A nanobody against an Nlp family transcriptional regulator

A helix-borne glutamate, followed directly by a phenylalanine, marked the site on this target, an Nlp family transcriptional regulator from Gammaproteobacteria. Around it lay lysines, histidines, hydrophobic side chains and a short loop.

Target sequence: MSKQKAHSNQDWHRQDVLAEIRKKGVSLAELGRHHGYENPTTLYNVFKAPYPKVEKIIAEFLGTKPEAIWPSRYVNKGVSKFSTTTVSTQQQVA

Starting nanobody: DVQLVESGGGLVQPGGSLRLSCAASESILGIYAMAWYRQGPGEQRELVAVIFSDGVPLYADSVKGRFTISRDNAKNMVYLLMSNLRPEDTAVYYCNRSIHGPWGQGTQVTVSS

In silico complex, binder last:
């Protein structure tokens, strides 16, 4: 994992995520093709909006957890705020 | 904190096969992607293959069609079956989940006539 300074209370910049993936010898598009995405640019949508499945793919590839890369998207220890399951008590924390 | 021990390397002729093993000291294979890397003399360590927690594999172009990565979560083992080996596959092979280490000692694969 890169030692580049993460911004306080901020997600990784997209450039930092892409650079870490490229250091392992693949592109994000190539990673998407290996996971069966017909349009390889689909994985880039993770940078535009929360996308828990893609977040997990990228984090696993980088040897870390999604909340380490996108802390703003997670409430506690890998629980995404943006589940596709409707939960009446979604973590709208103060 | 997790220890990874590589084994199964050796001397083999071009066109031969070897199966590398990676033993993890803890049950982490169902959580993280596991990978094989290799480092030839004077070269940077390079990615060879990855197996994701859901079983999806990814291979470097240089080894596609010749190498197969697999895992056994119950035994905490990751494997790399190498077929049709070439001299350029000569390297120390390492397994890991994180580029930050720690790295094991690796297992030497030598492909020579």
């Amino acid at each position: 994992m890169s030692k580049q300074k993460a911004h306080s209370n901020q997600d990784w910049h997209r450039q930092d995520v892409l650079a870490e993936i490229r250091k392992k010898g693949v592109s994000l598009a190539e990673l998407g093709r290996h996971h069966g995405y017909e349009n390889p640019t689909t994985l880039y949508n993770v940078f535009k909006a929360p996308y828990p499945k893609v977040e997990k793919i990228i984090a696993e590839f980088l040897g870390t957890k999604p909340e380490a890369i996108w802390p703003s998207r997670y409430v506690n220890k890998g629980v995404s705020k943006f589940s596709t399951t409707t939960v009446s008590t979604q973590q709208q924390v103060a | 904190d997790v220890q990874l021990v590589e084994s199964g390397g050796g001397l083999v002729q071009p066109g031969g096969s070897l199966r590398l093993s990676c033993a993890a000291s803890e049950s982490i294979l169902g959580i993280y992607a596991m990978a094989w890397y290799r480092q030839g003399p004077g070269e940077q360590r390079e990615l060879v293959a990855v197996i994701f927690s859901d079983g999806v594999p990814l291979y470097a172009d240089s080894v596609k069609g010749r190498f197969t990565i697999s895992r056994d979560n119950a035994k905490n083992m990751v494997y790399l079956l190498m077929s049709n080996l070439r001299p350029e596959d000569t390297a120390v092979y390492y397994c890991n989940r994180s580029i930050h280490g720690p790295w094991g000692q690796g297992t030497q694969v030598t492909v020579s006539s």

Every structure here was modelled, and every gain or loss was estimated by computation, not measured. Numbering runs sequentially along each chain, not by an antibody scheme. All changes were to the nanobody, and each round began from the best design so far.

At the start, the nanobody's CDR2 lay against the target's E60, F61, H34 and H35. CDR1 reached the target's E60 and K65, framework residues Y37 and L47 met its K24, and CDR3 touched its G63, K24 and N-terminus.

Round 1 changed S to D at position 53, S to V at position 98 and I to L at position 99, for a large predicted loss. No reliable binding mode emerged. S53 had hydrogen bonded to the target's K56 and E60, while in CDR3, S98 had grazed G63 and I99 had rested on M1 and K24. Aspartate could repel E60, but the three effects could not be separated.

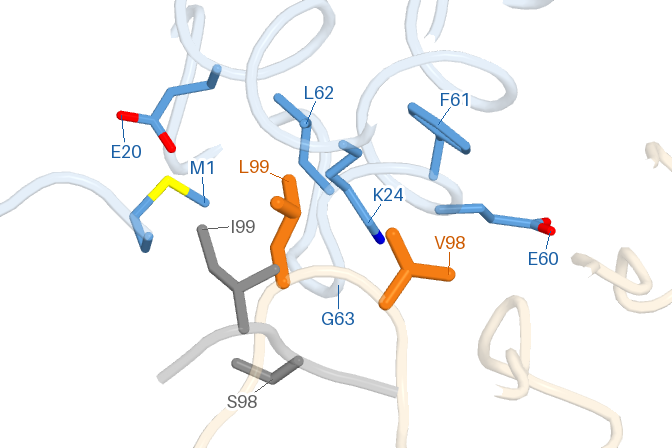
I to L at position 99 and S to V at position 98, overlaid on the earlier pose near target M1, K24 and G63, with old side chains gray, new ones orange and target residues blue. Throughout, dashed lines are the polar contacts of just the one model drawn; the text goes by what most predictions agree on, which may be fewer bonds.

Round 2 tried S to N at position 53 alone, and predicted binding was much weaker. The model could not place the nanobody with confidence. Asparagine can also form hydrogen bonds, but its longer amide probably fitted poorly where a short hydroxyl had reached the target's E60.

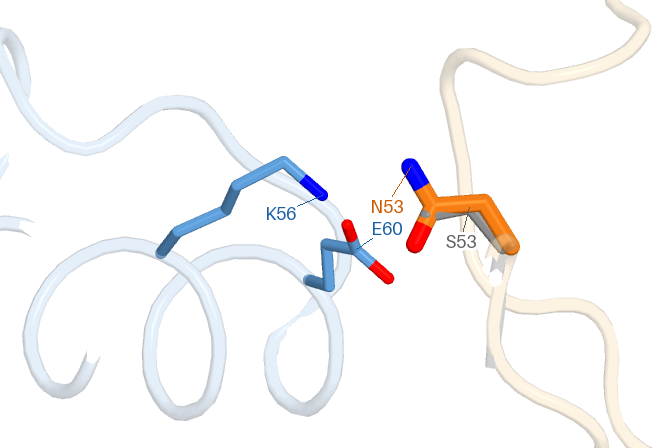
S to N at position 53, overlaid on the earlier pose beside target K56 and E60.

In round 3, P to T at position 57 ranked higher and became the best design so far. Both residues only brushed the target's H34, and the differences appeared elsewhere. The nanobody's Y32 added contacts with G63 and T64, and its A33 formed a backbone-to-backbone hydrogen bond with E60. Its L47 left F61, and its D61 no longer sat near the like-charged target E30. Removing proline's rigid ring may have let CDR2 relax and the nanobody settle differently.

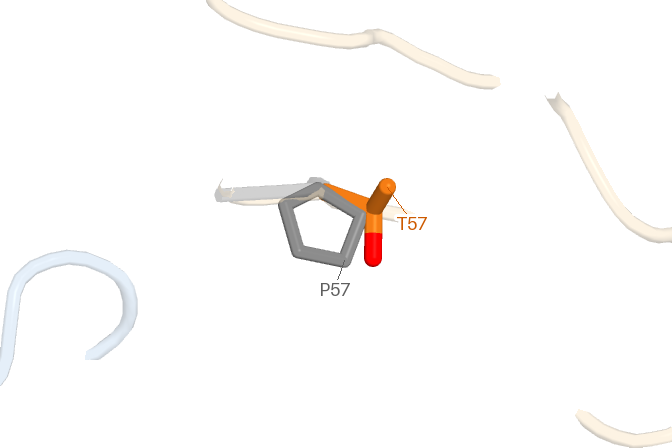
P to T at position 57, with no target residue near enough to be drawn.

Round 4 changed T57's design by Y to T at position 32, and the result was far inferior by the score. This CDR1 tyrosine had lain along the target's G63, T64 and K65, and the variant had no dependable pose. Threonine was probably too small to cover that loop.

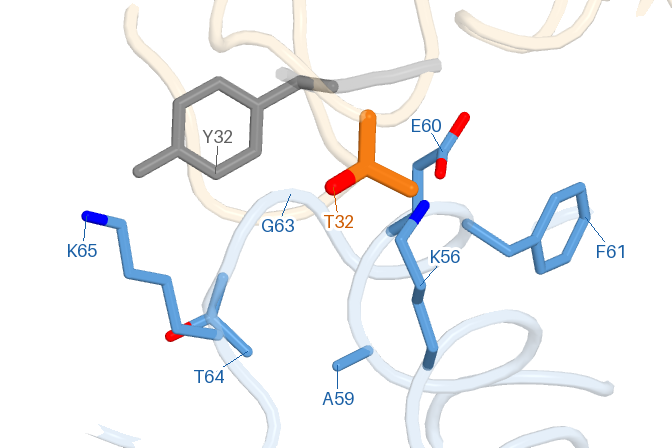
Y to T at position 32, overlaid on the earlier pose by target G63, T64 and K65.

With Y to R at position 32, round 5 was predicted to bind far more weakly. Its placement was again uncertain. Arginine offered length but no aromatic ring, and would have brought positive charge near the target's K65.

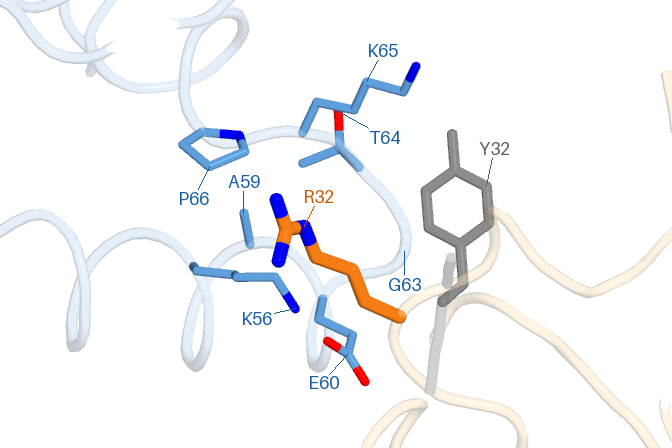
Y to R at position 32, overlaid on the earlier pose near target T64, K65 and P66.

Round 6, Y to E at position 32, also ranked much lower and gave no trustworthy complex. Glutamate might in principle have paired with the target's K65. Since neither charge served, the likelier need was tyrosine's broad, flat surface.

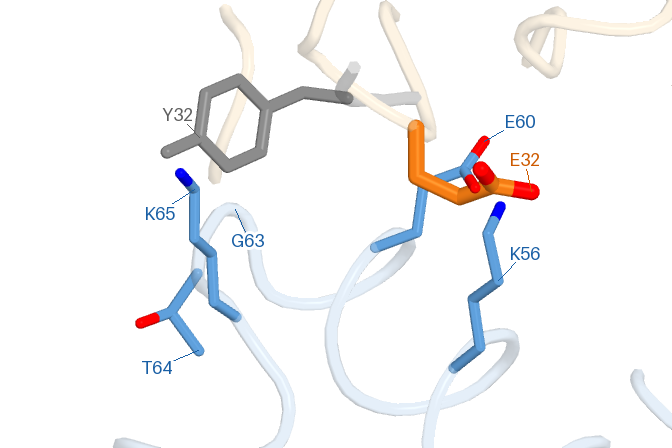
Y to E at position 32, overlaid on the earlier pose near target E60 and K65.

Round 7 combined Y to R at position 32, F to S at position 52 and I to V at position 99. The predicted loss was large, and the docking unresolved. F52 had sat among the target's L31, H35, E60 and F61, and I99 by now lay on K23 and K24. The arginine had been very costly alone, so little could be learned about the other two.

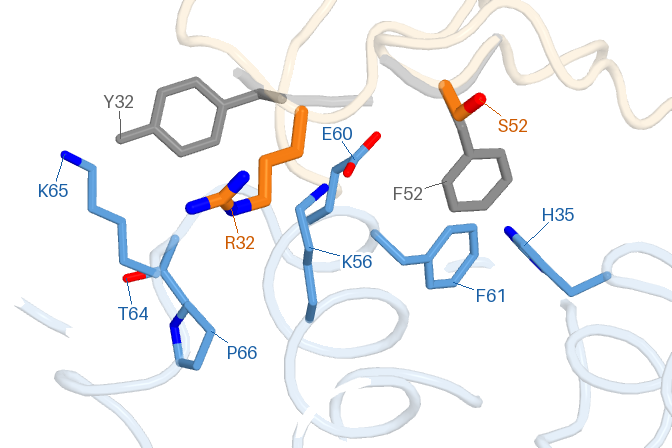
Y to R at position 32 and F to S at position 52, overlaid on the earlier pose with target H35, E60, F61 and K65.

Round 8 made F to N at position 52 by itself, and predicted binding fell sharply. No convincing pose remained. The phenyl ring had bridged two helical stretches of the target, L31 and H35 on one side and E60 and F61 on the other. A smaller, polar side chain presumably left that largely hydrophobic space unfilled.

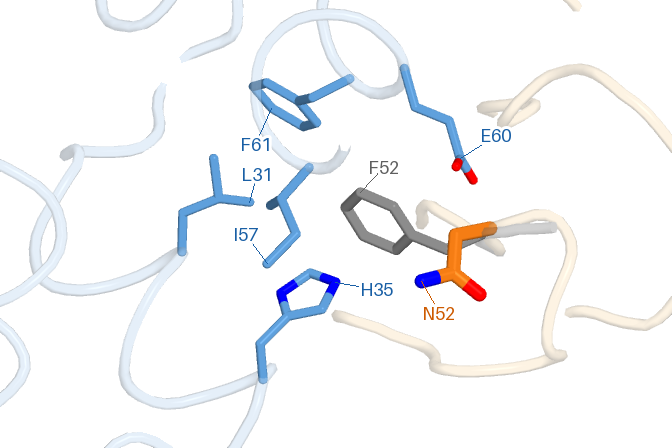
F to N at position 52, overlaid on the earlier pose among target L31, H35, E60 and F61.

In round 9, Y to Q at position 32, S to V at position 53 and L to F at position 58 together were far inferior by the score. The model found no settled orientation. The changes removed the ring on the target's loop and the hydroxyl next to E60, and enlarged a residue lying on V26 and H34. Any of them could have contributed.

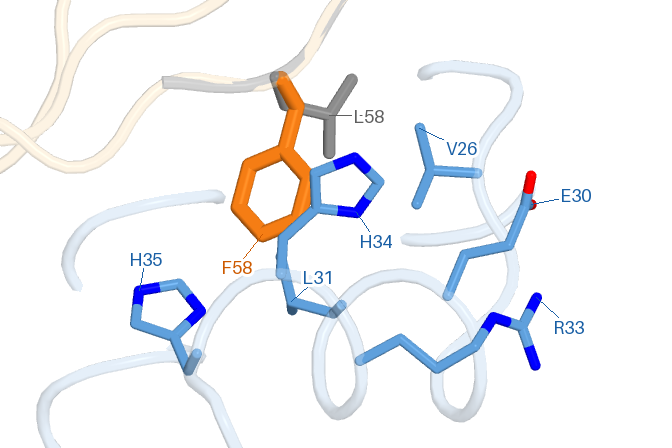
L to F at position 58, overlaid on the earlier pose near target V26, L31 and H34.

Round 10 changed L to I at position 58, a predicted gain that was carried forward. Leucine had touched the target's V26 and H34, whereas isoleucine kept only H34, so the contacts did not explain the result. Branching close to the backbone may have steadied this strand of CDR2 with no loss of hydrophobic bulk.

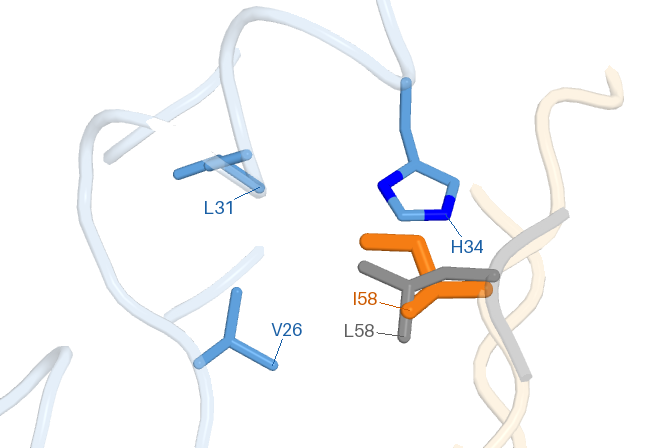
L to I at position 58 beside target V26, L31 and H34.

Round 11 brought I to T at position 31, V to Y at position 56 and R to W at position 97, and ranked far lower. Isoleucine had skimmed the target's E60 and K65, and threonine skimmed only E60. Valine had met both H34 and H35, and tyrosine only H35. Tryptophan rested on G63 as arginine had. The two larger rings reached no new partners, though no single change could be blamed.

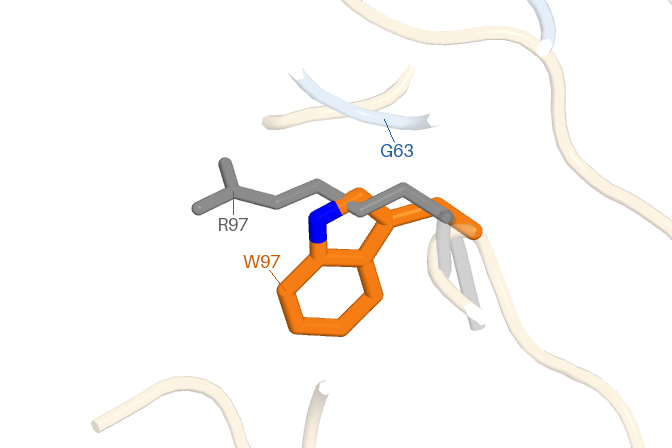
R to W at position 97 next to target G63.

Round 12 repeated Y to T at position 32, now with I58 present, and predicted binding was again much weaker. Without the ring over the target's G63, T64 and K65, the pose was as uncertain as before.

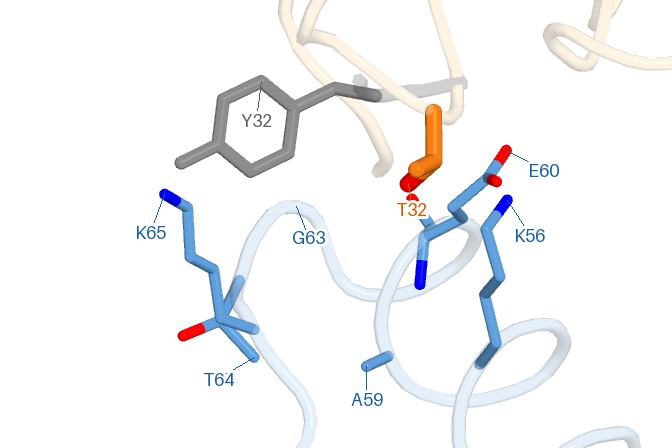
Y to T at position 32, overlaid on the earlier pose near target E60, G63, T64 and K65.

A to G at position 33, in round 13, was predicted to bind more weakly. Alanine had both pressed against the target's E60 and shared a backbone hydrogen bond with it, but glycine made only glancing contact. The nanobody's L47 regained F61, while its I99 lost K23. Glycine's missing methyl and greater flexibility plausibly loosened the hold on E60.

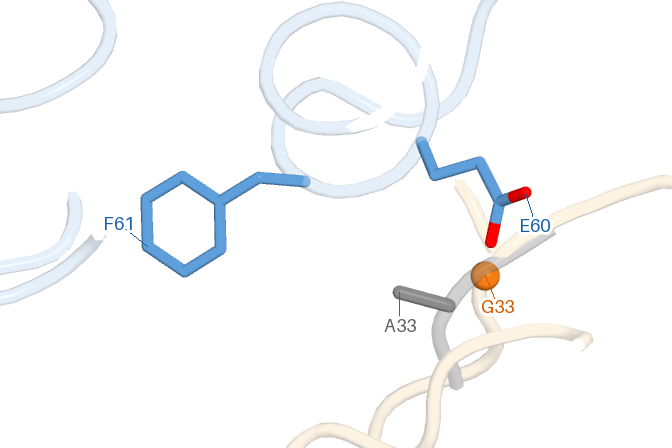
A to G at position 33 beside target E60 and F61.

Round 14 combined I to T at position 31, D to E at position 54 and V to Y at position 56, with a large predicted loss. Residue 31 still skimmed the target's E60 and K65, residue 56 kept both histidines, and I58 picked up V26. The acid at position 54 shifted its faint contact from H35 to the like-charged E60. These small differences did not account for so steep a drop.

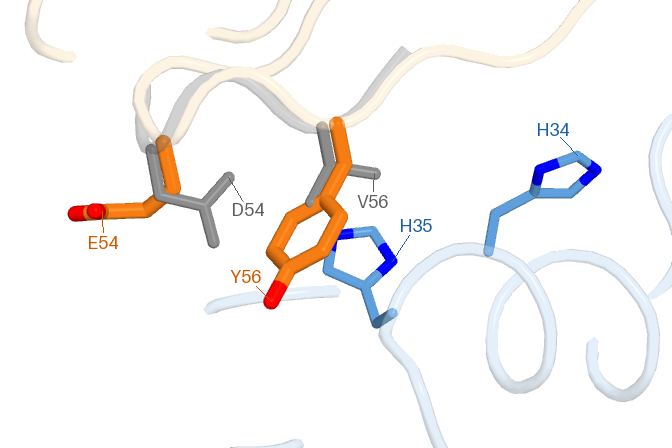
V to Y at position 56 and D to E at position 54 near target H34 and H35.

In round 15, I to V at position 58 ranked much lower, and the complex could not be modelled reliably. Valine kept the branching but was one carbon smaller, perhaps too short to sit firmly on the target's H34.

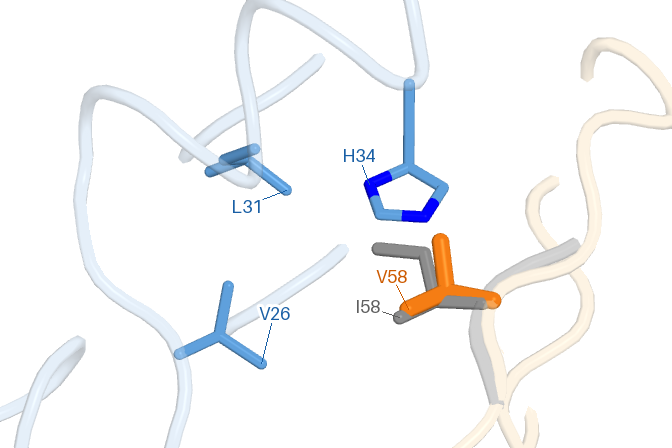
I to V at position 58, overlaid on the earlier pose by target V26, L31 and H34.

Round 16 tried I to Y at position 58 and was far inferior by the score. It too lacked a credible pose. Taken with leucine, isoleucine and valine, this suggested that the space by the target's V26 and H34 suited a medium aliphatic side chain, with a ring too bulky.

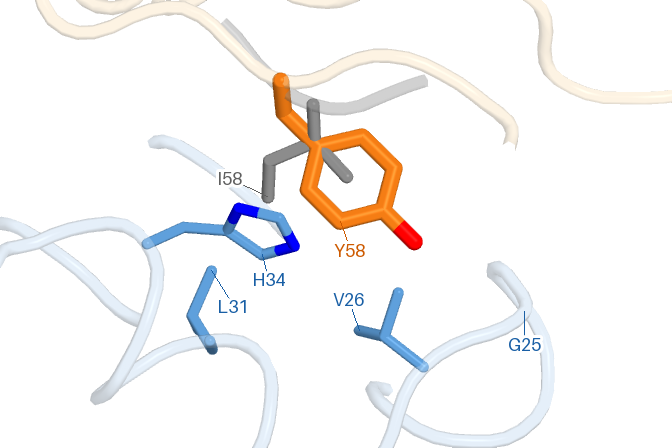
I to Y at position 58 near target G25, V26, L31 and H34.

Round 17 returned to Y to R at position 32, and the variant was predicted to bind much more weakly. As in round 5, no firm placement was found once tyrosine left the target's loop.

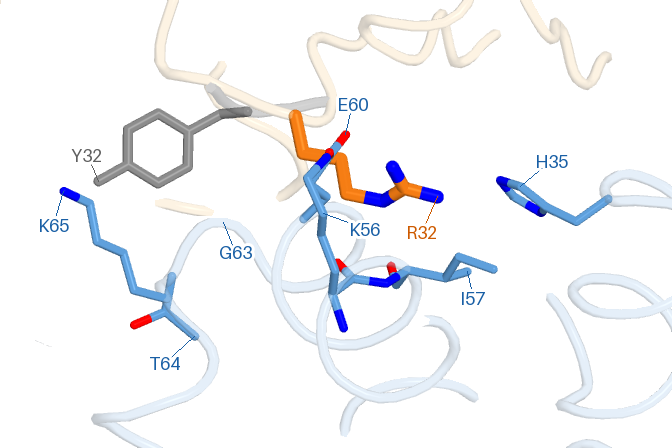
Y to R at position 32, overlaid on the earlier pose with target E60, G63, T64 and K65.

Round 18 made S to T at position 53, V to Y at position 56 and R to W at position 97, and ranked far lower. Threonine kept both hydrogen bonds to the target's E60 and added packing there, but lost the bond to K56. Tyrosine stayed on H34 and H35. Tryptophan stayed on G63 and gained a backbone hydrogen bond with K24, while the nanobody's Y32 lost K65. Every variant carrying Y56 had now fared badly, making it a suspect, although it was never tested alone.

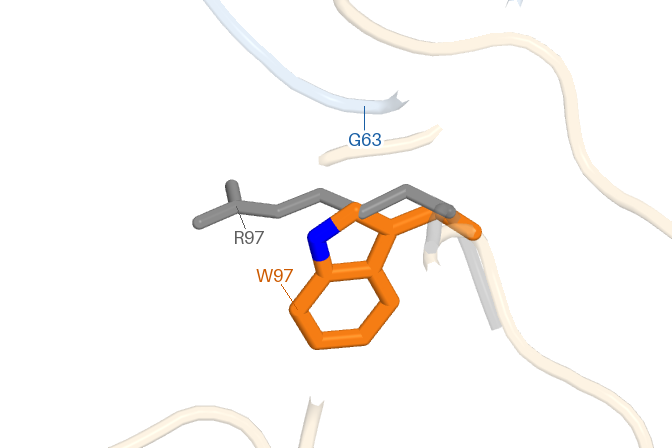
R to W at position 97 alongside target G63.

Round 19 combined S to T at position 53, D to E at position 54 and R to I at position 97, and predicted binding was stronger. Threonine again traded the bond to the target's K56 for packing on E60, keeping its hydrogen bonds to that glutamate. E54 had no stable partner. Where arginine had simply rested on G63, I97 made a backbone-to-backbone hydrogen bond with it and a backbone hydrogen bond with K24. The nanobody's I31 settled onto K65, and its Y37 lost a hydrogen bond to K24. A compact, uncharged residue at position 97 may have fitted better between the target's lysines, but the credit belonged to the three changes together.

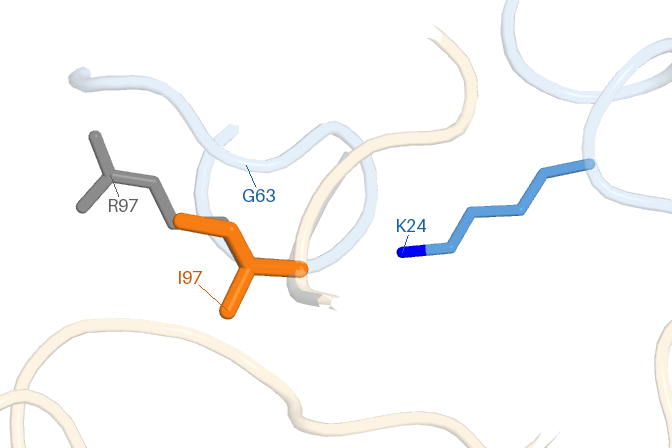
R to I at position 97 with target K24 and G63.

The round 19 design was the best overall. It carried T53, E54, T57, I58 and I97, ranked far higher than the start, and had a confidently predicted interface.

Final nanobody: DVQLVESGGGLVQPGGSLRLSCAASESILGIYAMAWYRQGPGEQRELVAVIFTEGVTIYADSVKGRFTISRDNAKNMVYLLMSNLRPEDTAVYYCNISIHGPWGQGTQVTVSS

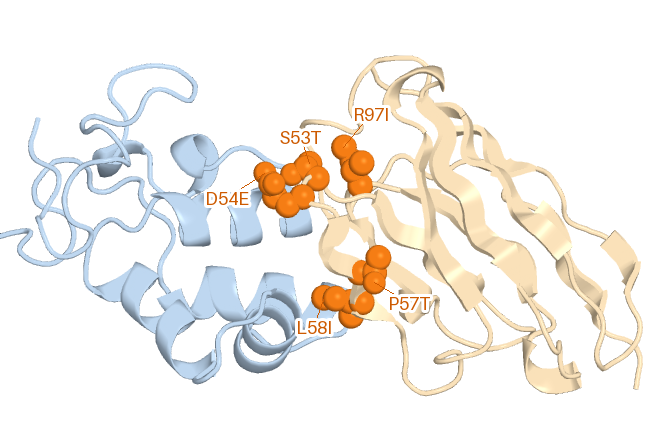
The whole final complex, with the target pale blue, the nanobody pale orange and side chains that differ from the start as orange spheres.

The predictions favored a binder that surrounded the target's E60: alanine at position 33 for packing and a backbone hydrogen bond, a small hydroxyl side chain at position 53, and phenylalanine at position 52 reaching across to L31, H35 and F61. They also favored tyrosine at position 32 over the G63 to K65 loop, isoleucine at position 58 against H34, and threonine over proline at position 57. In the best model, the nanobody's V50 covered F61, V56 lay on the histidines, I97 linked K24 and G63, Y37, L47 and I99 gathered around K24, and H100 hydrogen bonded to E20.

The predictions argued against small or charged replacements at position 32, glycine at 33, asparagine at 52 or 53, and valine or tyrosine at 58. Tyrosine at 56, threonine at 31 and tryptophan at 97 also looked unfavorable, but were seen only in combinations.